Student: The target is a bacterial 5'-nucleotidase, possibly just one domain of it: MKKILLTNDDGYHAKGIKALEQALEKMAEIYVVAPKHEKSACSQCITITAPLRAEKIKGKEGRHYRIDDGTPSDCVYLAINELFKHVSFDLVISGINLGSNMGEDTIYSGTVAGAIEGTIQGVPSIAISQILSNKIKHSLKF

The starting binder is a nanobody, numbered sequentially along its chain: QVQLQESGGGLVQPGGSLRLSCAASGTTYNSLVMGWYRQAPGKERELVASIIADVFPLYAESVEGRFTISRDNVKNTLYLQMNSLKPEDTAMYYCRDGLSGSWGQGTQVTVSS

Structure prediction before any mutation:
Amino acid sequence: MKKILLTNDDGYHAKGIKALEQALEKMAEIYVVAPKHEKSACSQCITITAPLRAEKIKGKEGRHYRIDDGTPSDCVYLAINELFKHVSFDLVISGINLGSNMGEDTIYSGTVAGAIEGTIQGVPSIAISQILSNKIKHSLKF
Amino acid sequence: QVQLQESGGGLVQPGGSLRLSCAASGTTYNSLVMGWYRQAPGKERELVASIIADVFPLYAESVEGRFTISRDNVKNTLYLQMNSLKPEDTAMYYCRDGLSGSWGQGTQVTVSS
């Protein structure tokens, strides 16, 4: 069975990644590593870098993690090299990002950055976004 | 509501080819994941091939290298090119939209001498 890693820029609880997981769960073994996105506002505003924290999500057979203060790129890197280093992923999907912008800024969006990291790690990768105003999906293969 | 209509089935000799089509109407752009399934008499329906975001195909091991899934976004039509057909490929073939869970009515493929 194919093994697919999901991440996003909108956070682990976002509707887009949940919909994507549901659509794929009957055809592949799904792994999810995604940013928390709801962080405790730390007004101390410690400017020093903190270690990334990975929280294993209960009831997901150990296949889901939520990453404190992590980017989509961090999530993909940690999934492939630390959390699931014994898994050979067949595909990385970053998305679905809702209300994304288009144009030359695409390479720097967090959604695209997740797919680019998957490609750097040697895994075929896709970034997916949906423009909410006209409900058009955009996908980029890397 | 997504409505799916398969076509292109028929009788073919072993080693032959067929191309199945699945026309989608009433489609939202939720056609993110589409696939072909098949069901032989007395067996459970099984995944044959799927395509993700119109760019990444997945295949069952039994058909990899022989079947090709593709989609024409202008015509809103999903295809399955079936080459090197074997008697074991005999089944009713169904198109499915993964997000809505909608199924077509099926098209029969029979591979026989």

How does it sit?

Tutor: The structures are computed, and every effect comes from comparing predicted interfaces, with nothing measured. Binder V33, L47, S50, I52, L58 and L99 cover the target's A23, L24 and M27, on a helix and the loop after it. Binder Y29, L32, A53, V55 and F56 lie against neighbouring strands and loops.

Student: In CDR1, Y29 rests against target K135. What does Y29W do?

Tutor: Predicted binding is about the same. W29 finds no steady partner, and binder L32 loses target K137. The tyrosine's contact seems to count for little.

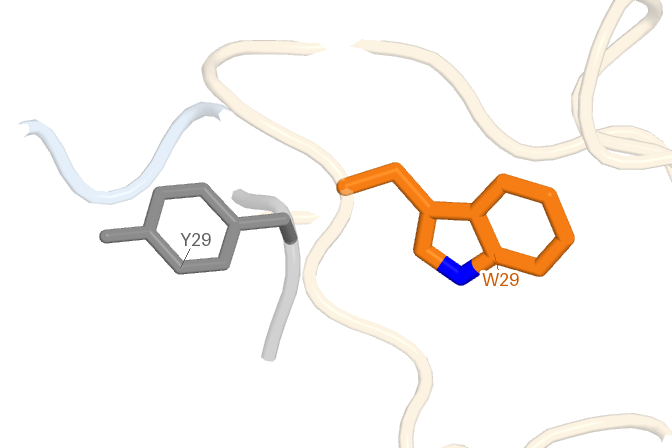
Y29W is shown with no target residue near enough to draw, in close-up colours of gray for old side chains, orange for new and blue for the target. Each close-up shows one of several predicted models, with close polar atoms joined by dashes; the text follows the consensus of the predictions, so the two can differ.

Student: S50 in CDR2 lies against target M27. What about S50T?

Tutor: It is predicted to be harmless. T50 only grazes target L24 and M27, and binder V33 loses M27. There is apparently room for an extra methyl, but no reward.

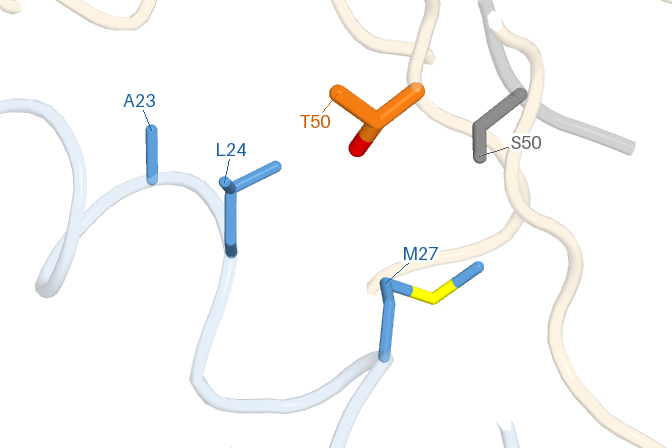
S50T is shown with target A23, L24 and M27.

Student: I52, also in CDR2, packs against target L24. How does I52N fare?

Tutor: Predicted binding is much weaker, and the mutant has no reliable pose. A polar amide probably suits this greasy surface poorly, since burying it costs hydrogen bonds to water.

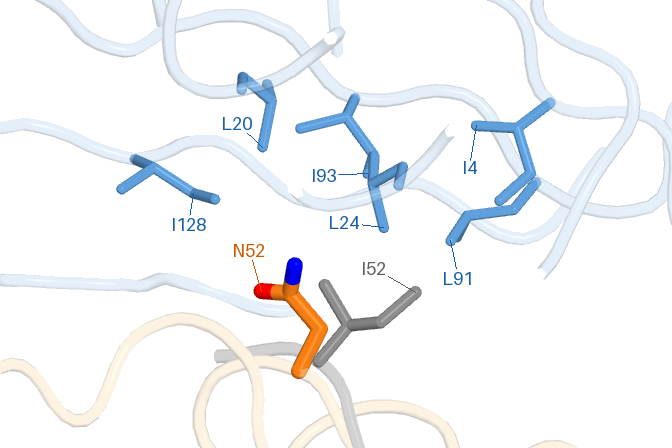
I52N is overlaid on the parent's pose, with target L20, L24, L91 and I93.

Student: Take Y29K, I52L and F56W together. Y29 touches target K135, I52 touches L24, and F56 in CDR2 touches L91, P124 and I126.

Tutor: That mutant ranks far worse and cannot be placed with confidence. Reshaping two hydrophobic contacts may spoil the fit, but no single mutation can be blamed.

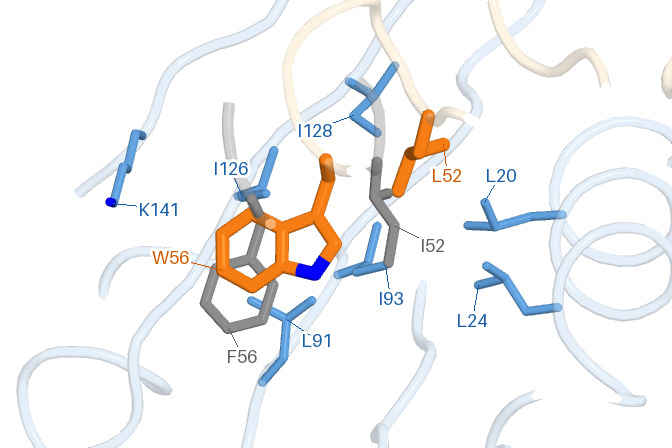
F56W and I52L are shown with target L24, L91, I93 and I126.

Student: And I52F, V55Q and F56I? Besides those contacts of I52 and F56, V55 meets target I126 and K141.

Tutor: The combination is predicted to be very harmful, leaving the pose uncertain. Added bulk at 52, polarity at 55 or the lost ring at 56 could each contribute.

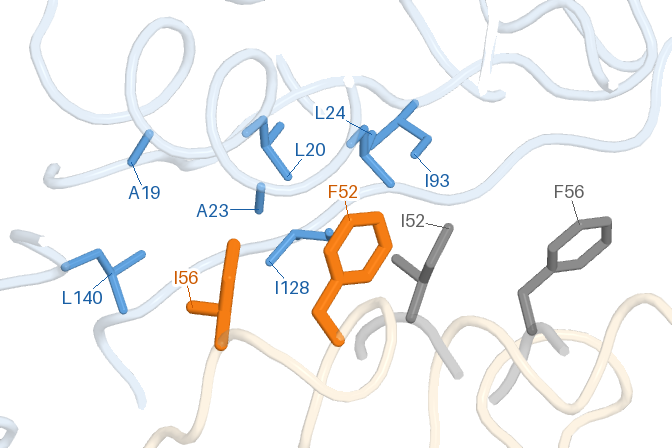
I52F and F56I are shown with target L20, L24, I93 and I128.

Student: What if the serine beside target M27 changes through S50W?

Tutor: Predicted binding is far weaker, with no dependable pose. Since threonine is tolerated, the likely problem is too little room for an indole.

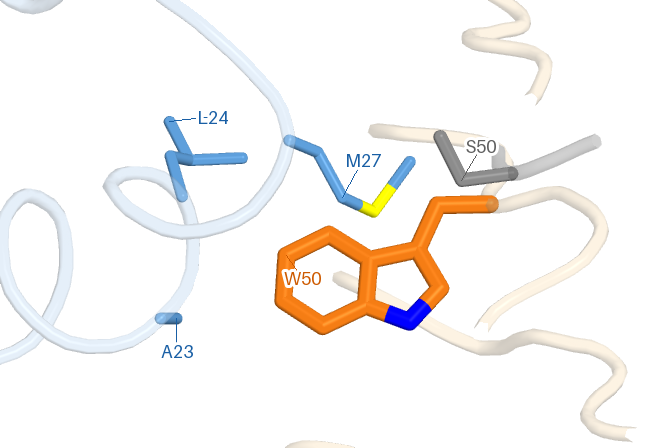
S50W is shown with target A23, L24 and M27.

Student: Y29A removes the ring that touches target K135. What follows?

Tutor: The ranking hardly moves. A29 has no lasting contact, while binder V55 loses target I126 and binder L99 loses A23. With both large and small replacements tolerated, position 29 looks dispensable.

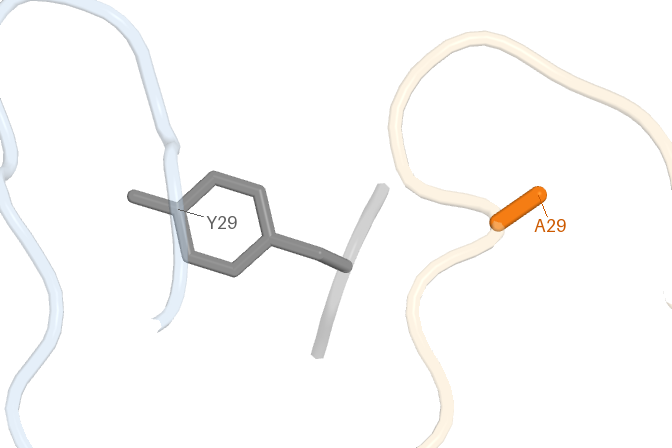
Y29A is shown with the parent overlaid on the new pose and no target residue near enough to draw.

Student: Consider S50F, I52P and L99I. The old residues touch target M27, L24 and, from CDR3, A23 respectively.

Tutor: This ranks far worse, and no convincing pose emerges. Phenylalanine may crowd position 50 and proline may distort CDR2, so we learn little about L99I itself.

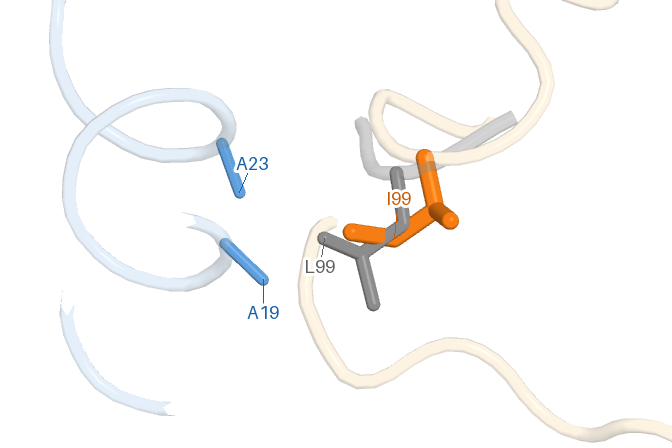
L99I is overlaid on the parent's pose, with target A19 and A23.

Student: L58 in CDR2 lies against target K2 and M27. What does L58Q do?

Tutor: Predicted binding is weaker, and the placement becomes unreliable. Glutamine is probably a poorer partner for methionine and the hydrocarbon stem of lysine.

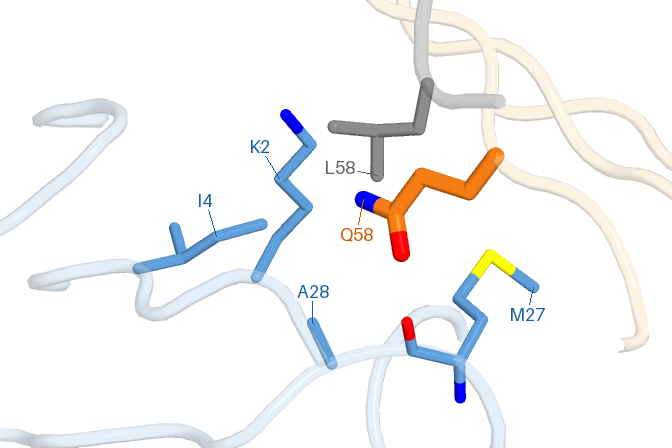
L58Q is shown with target K2, I4, M27 and A28.

Student: And L58S, at that same contact with K2 and M27?

Tutor: It ranks worse, also without a trustworthy pose. Both polar replacements suggest that leucine's nonpolar surface matters here.

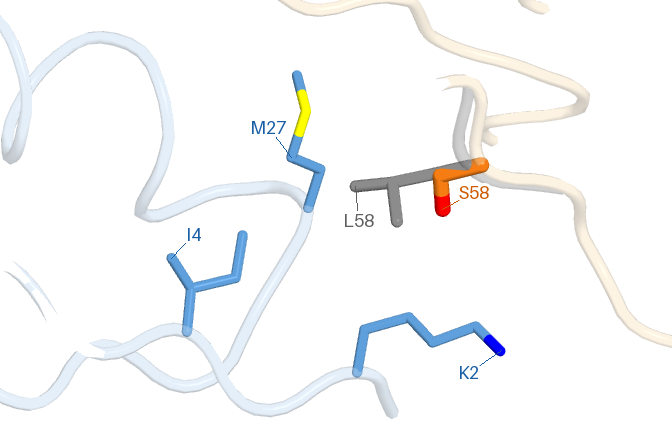
L58S is overlaid on the parent's pose, with target K2, I4 and M27.

Student: How about N30D, L32I and L99I? In CDR1, N30 grazes target K137 and L32 touches I96, I128 and K137, while L99 touches A23.

Tutor: Predicted binding is stronger, so this mutant replaces the starting design as the parent. D30 lightly touches target Q130 and K137, I32 keeps I96 and I128, and I99 now meets A19 and I96. Binder V33 loses target M27, and binder V55 and F56 lose I126. A negative charge near lysine or better-fitting isoleucines could explain the gain, but their shares cannot be separated.

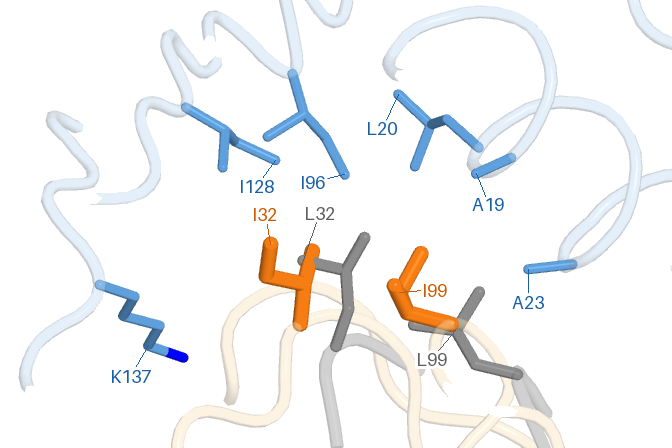
L32I and L99I are shown with target A19, A23, I96, I128 and K137.

Student: D30 now brushes target Q130 and K137. What about D30E?

Tutor: It ranks level with the parent, which keeps D30. E30 only skims K137, so the length of the acid seems unimportant.

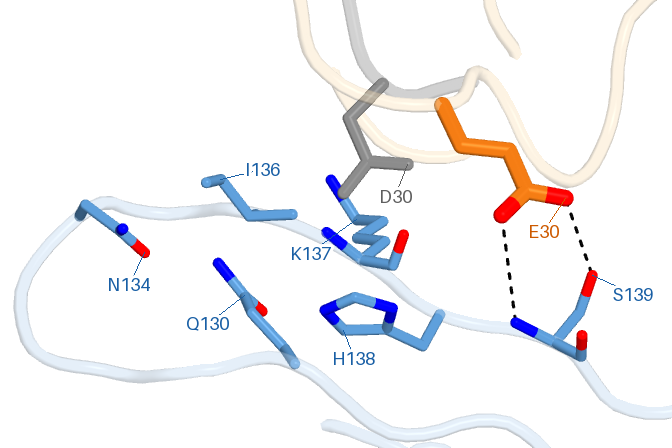
D30E is shown with target Q130, K137 and S139.

Student: In this parent, A53 of CDR2 sits against target I126. How does A53L fare?

Tutor: It is predicted to be helpful and is carried forward. L53 touches both I126 and S139. Binder D54 gains a salt bridge to target K141, and binder F56 reaches K2. Leucine probably fills space over the strands that alanine leaves empty, perhaps settling the loop.

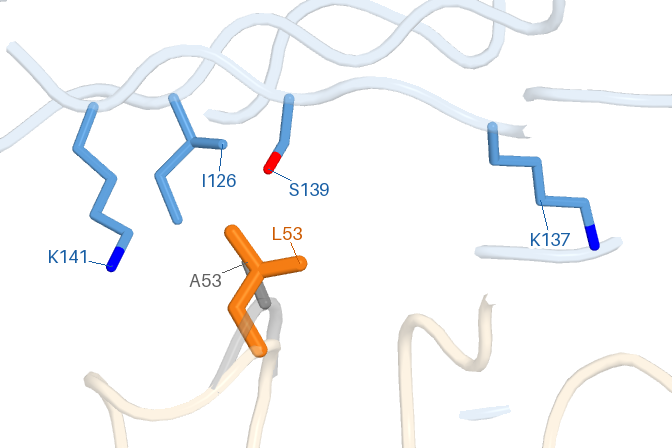
A53L is shown with target I126, K137, S139 and K141.

Student: Take S50F, I52V and L53I. S50 grazes target M27, I52 touches L24 and I93, and L53 touches I126 and S139.

Tutor: Predicted binding is much weaker, with no credible pose. Another large ring at 50 is a suspect, though the changes at 52 and 53 could also loosen the packing.

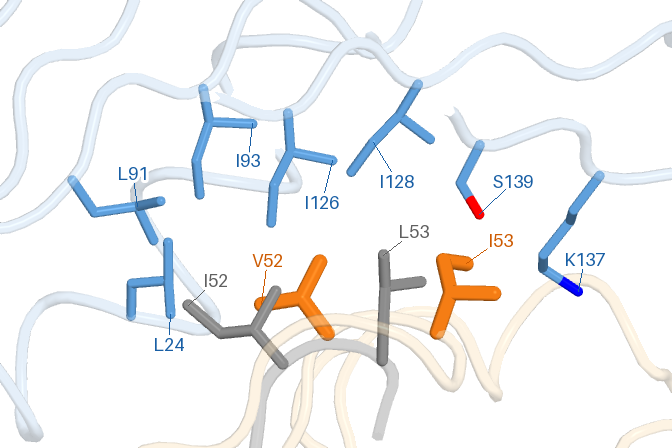
L53I and I52V are shown with target L24, I93, I126 and S139.

Student: L58 currently contacts target K2, M27 and A28. What does L58F do?

Tutor: The mutant ranks worse. F58 keeps K2 and M27 but trades A28 for I4. Binder S50 settles against M27, while binder I52 loses target I93 and binder F56 loses D90. The ring may displace its neighbours, suggesting that shape matters here as well as hydrophobicity.

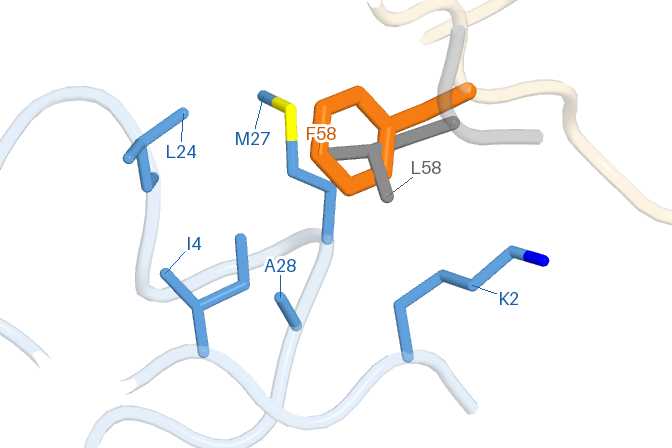
L58F is shown with target K2, I4, M27 and A28.

Student: And D30E, L53N and F56L? D30 lies against target K137, L53 against I126 and S139, and F56 against K2, D90 and L91.

Tutor: Together they are predicted to be very harmful, and the pose shifts. E30 forms a salt bridge with K137 and a backbone hydrogen bond with Q130, and N53 hydrogen-bonds to S139, but L56 only skims L91, I93 and I126. Binder I32, L47 and S50 gain contacts, yet V33 loses target A23 and L24, and I52 loses L24. The new polar bonds apparently cannot repay the lost packing. D30E is harmless alone in the previous parent, which points toward the other two mutations.

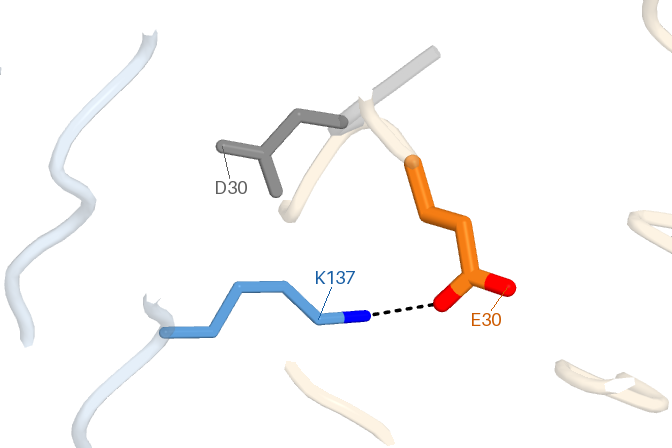
D30E is shown with target K137, the parent overlaid on the new pose.

Student: V33 in CDR1 rests on target A23 and L24. What about V33R?

Tutor: It ranks far worse and has no well-defined pose. A long, charged side chain probably cannot fit against this nonpolar helix face.

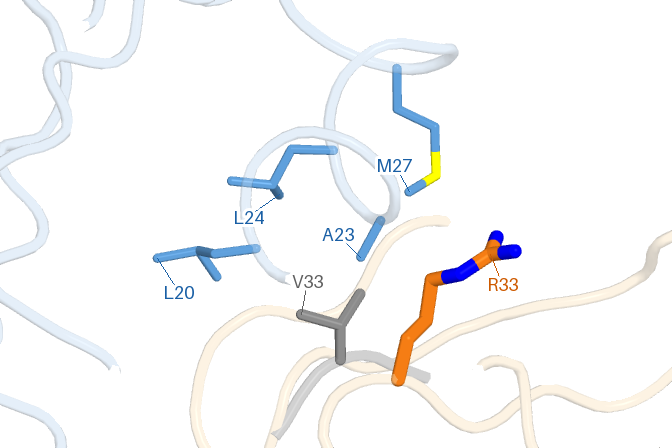
V33R is shown with target L20, A23, L24 and M27.

Student: G98 in CDR3 makes only faint contact with target A23. What does G98L do?

Tutor: Predicted binding is stronger, and the mutation is kept. L98 packs against A23, likely covering helix surface that glycine, with no side chain, leaves exposed.

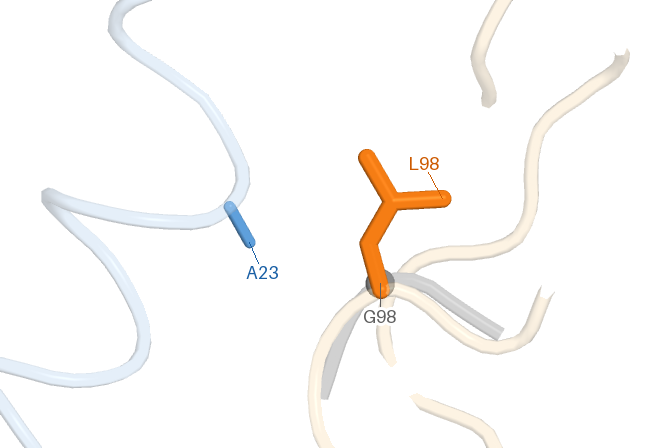
G98L is shown with target A23.

Student: Which design is best overall?

Tutor: The one carrying N30D, L32I, A53L, G98L and L99I. It ranks far better than the start, with a confidently predicted interface: QVQLQESGGGLVQPGGSLRLSCAASGTTYDSIVMGWYRQAPGKERELVASIILDVFPLYAESVEGRFTISRDNVKNTLYLQMNSLKPEDTAMYYCRDLISGSWGQGTQVTVSS

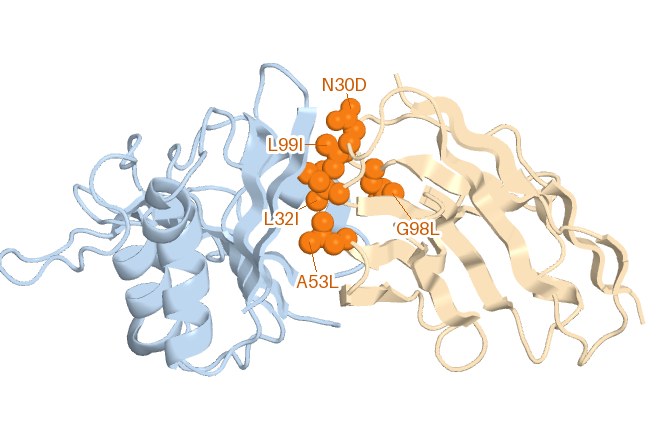
The final complex has the target in pale blue, the binder in pale orange and the changed side chains as orange spheres.

Student: So what does this target want from a binder?

Tutor: The predictions favor closely fitted hydrophobic side chains. Binder V33, I52, L98 and I99 cover the target's helix at A19, A23 and L24, while L47 and L58 meet M27. Binder I32 packs against target I96 and I128, L53 against I126, and F56 against K2, D90 and L91. Acids suit the lysines alongside, with binder D30 pairing with K137 and D54 with K141, though neither bridge's contribution is isolated.

The clearest gains come from leucine replacing small residues at binder positions 53 and 98, while position 29 is permissive. The predictions favor keeping 50 small, 52 isoleucine and 58 leucine. They disfavor large rings at 50 or 58, polar side chains at 52 or 58, arginine at 33, and trading hydrophobic packing for hydrogen bonds.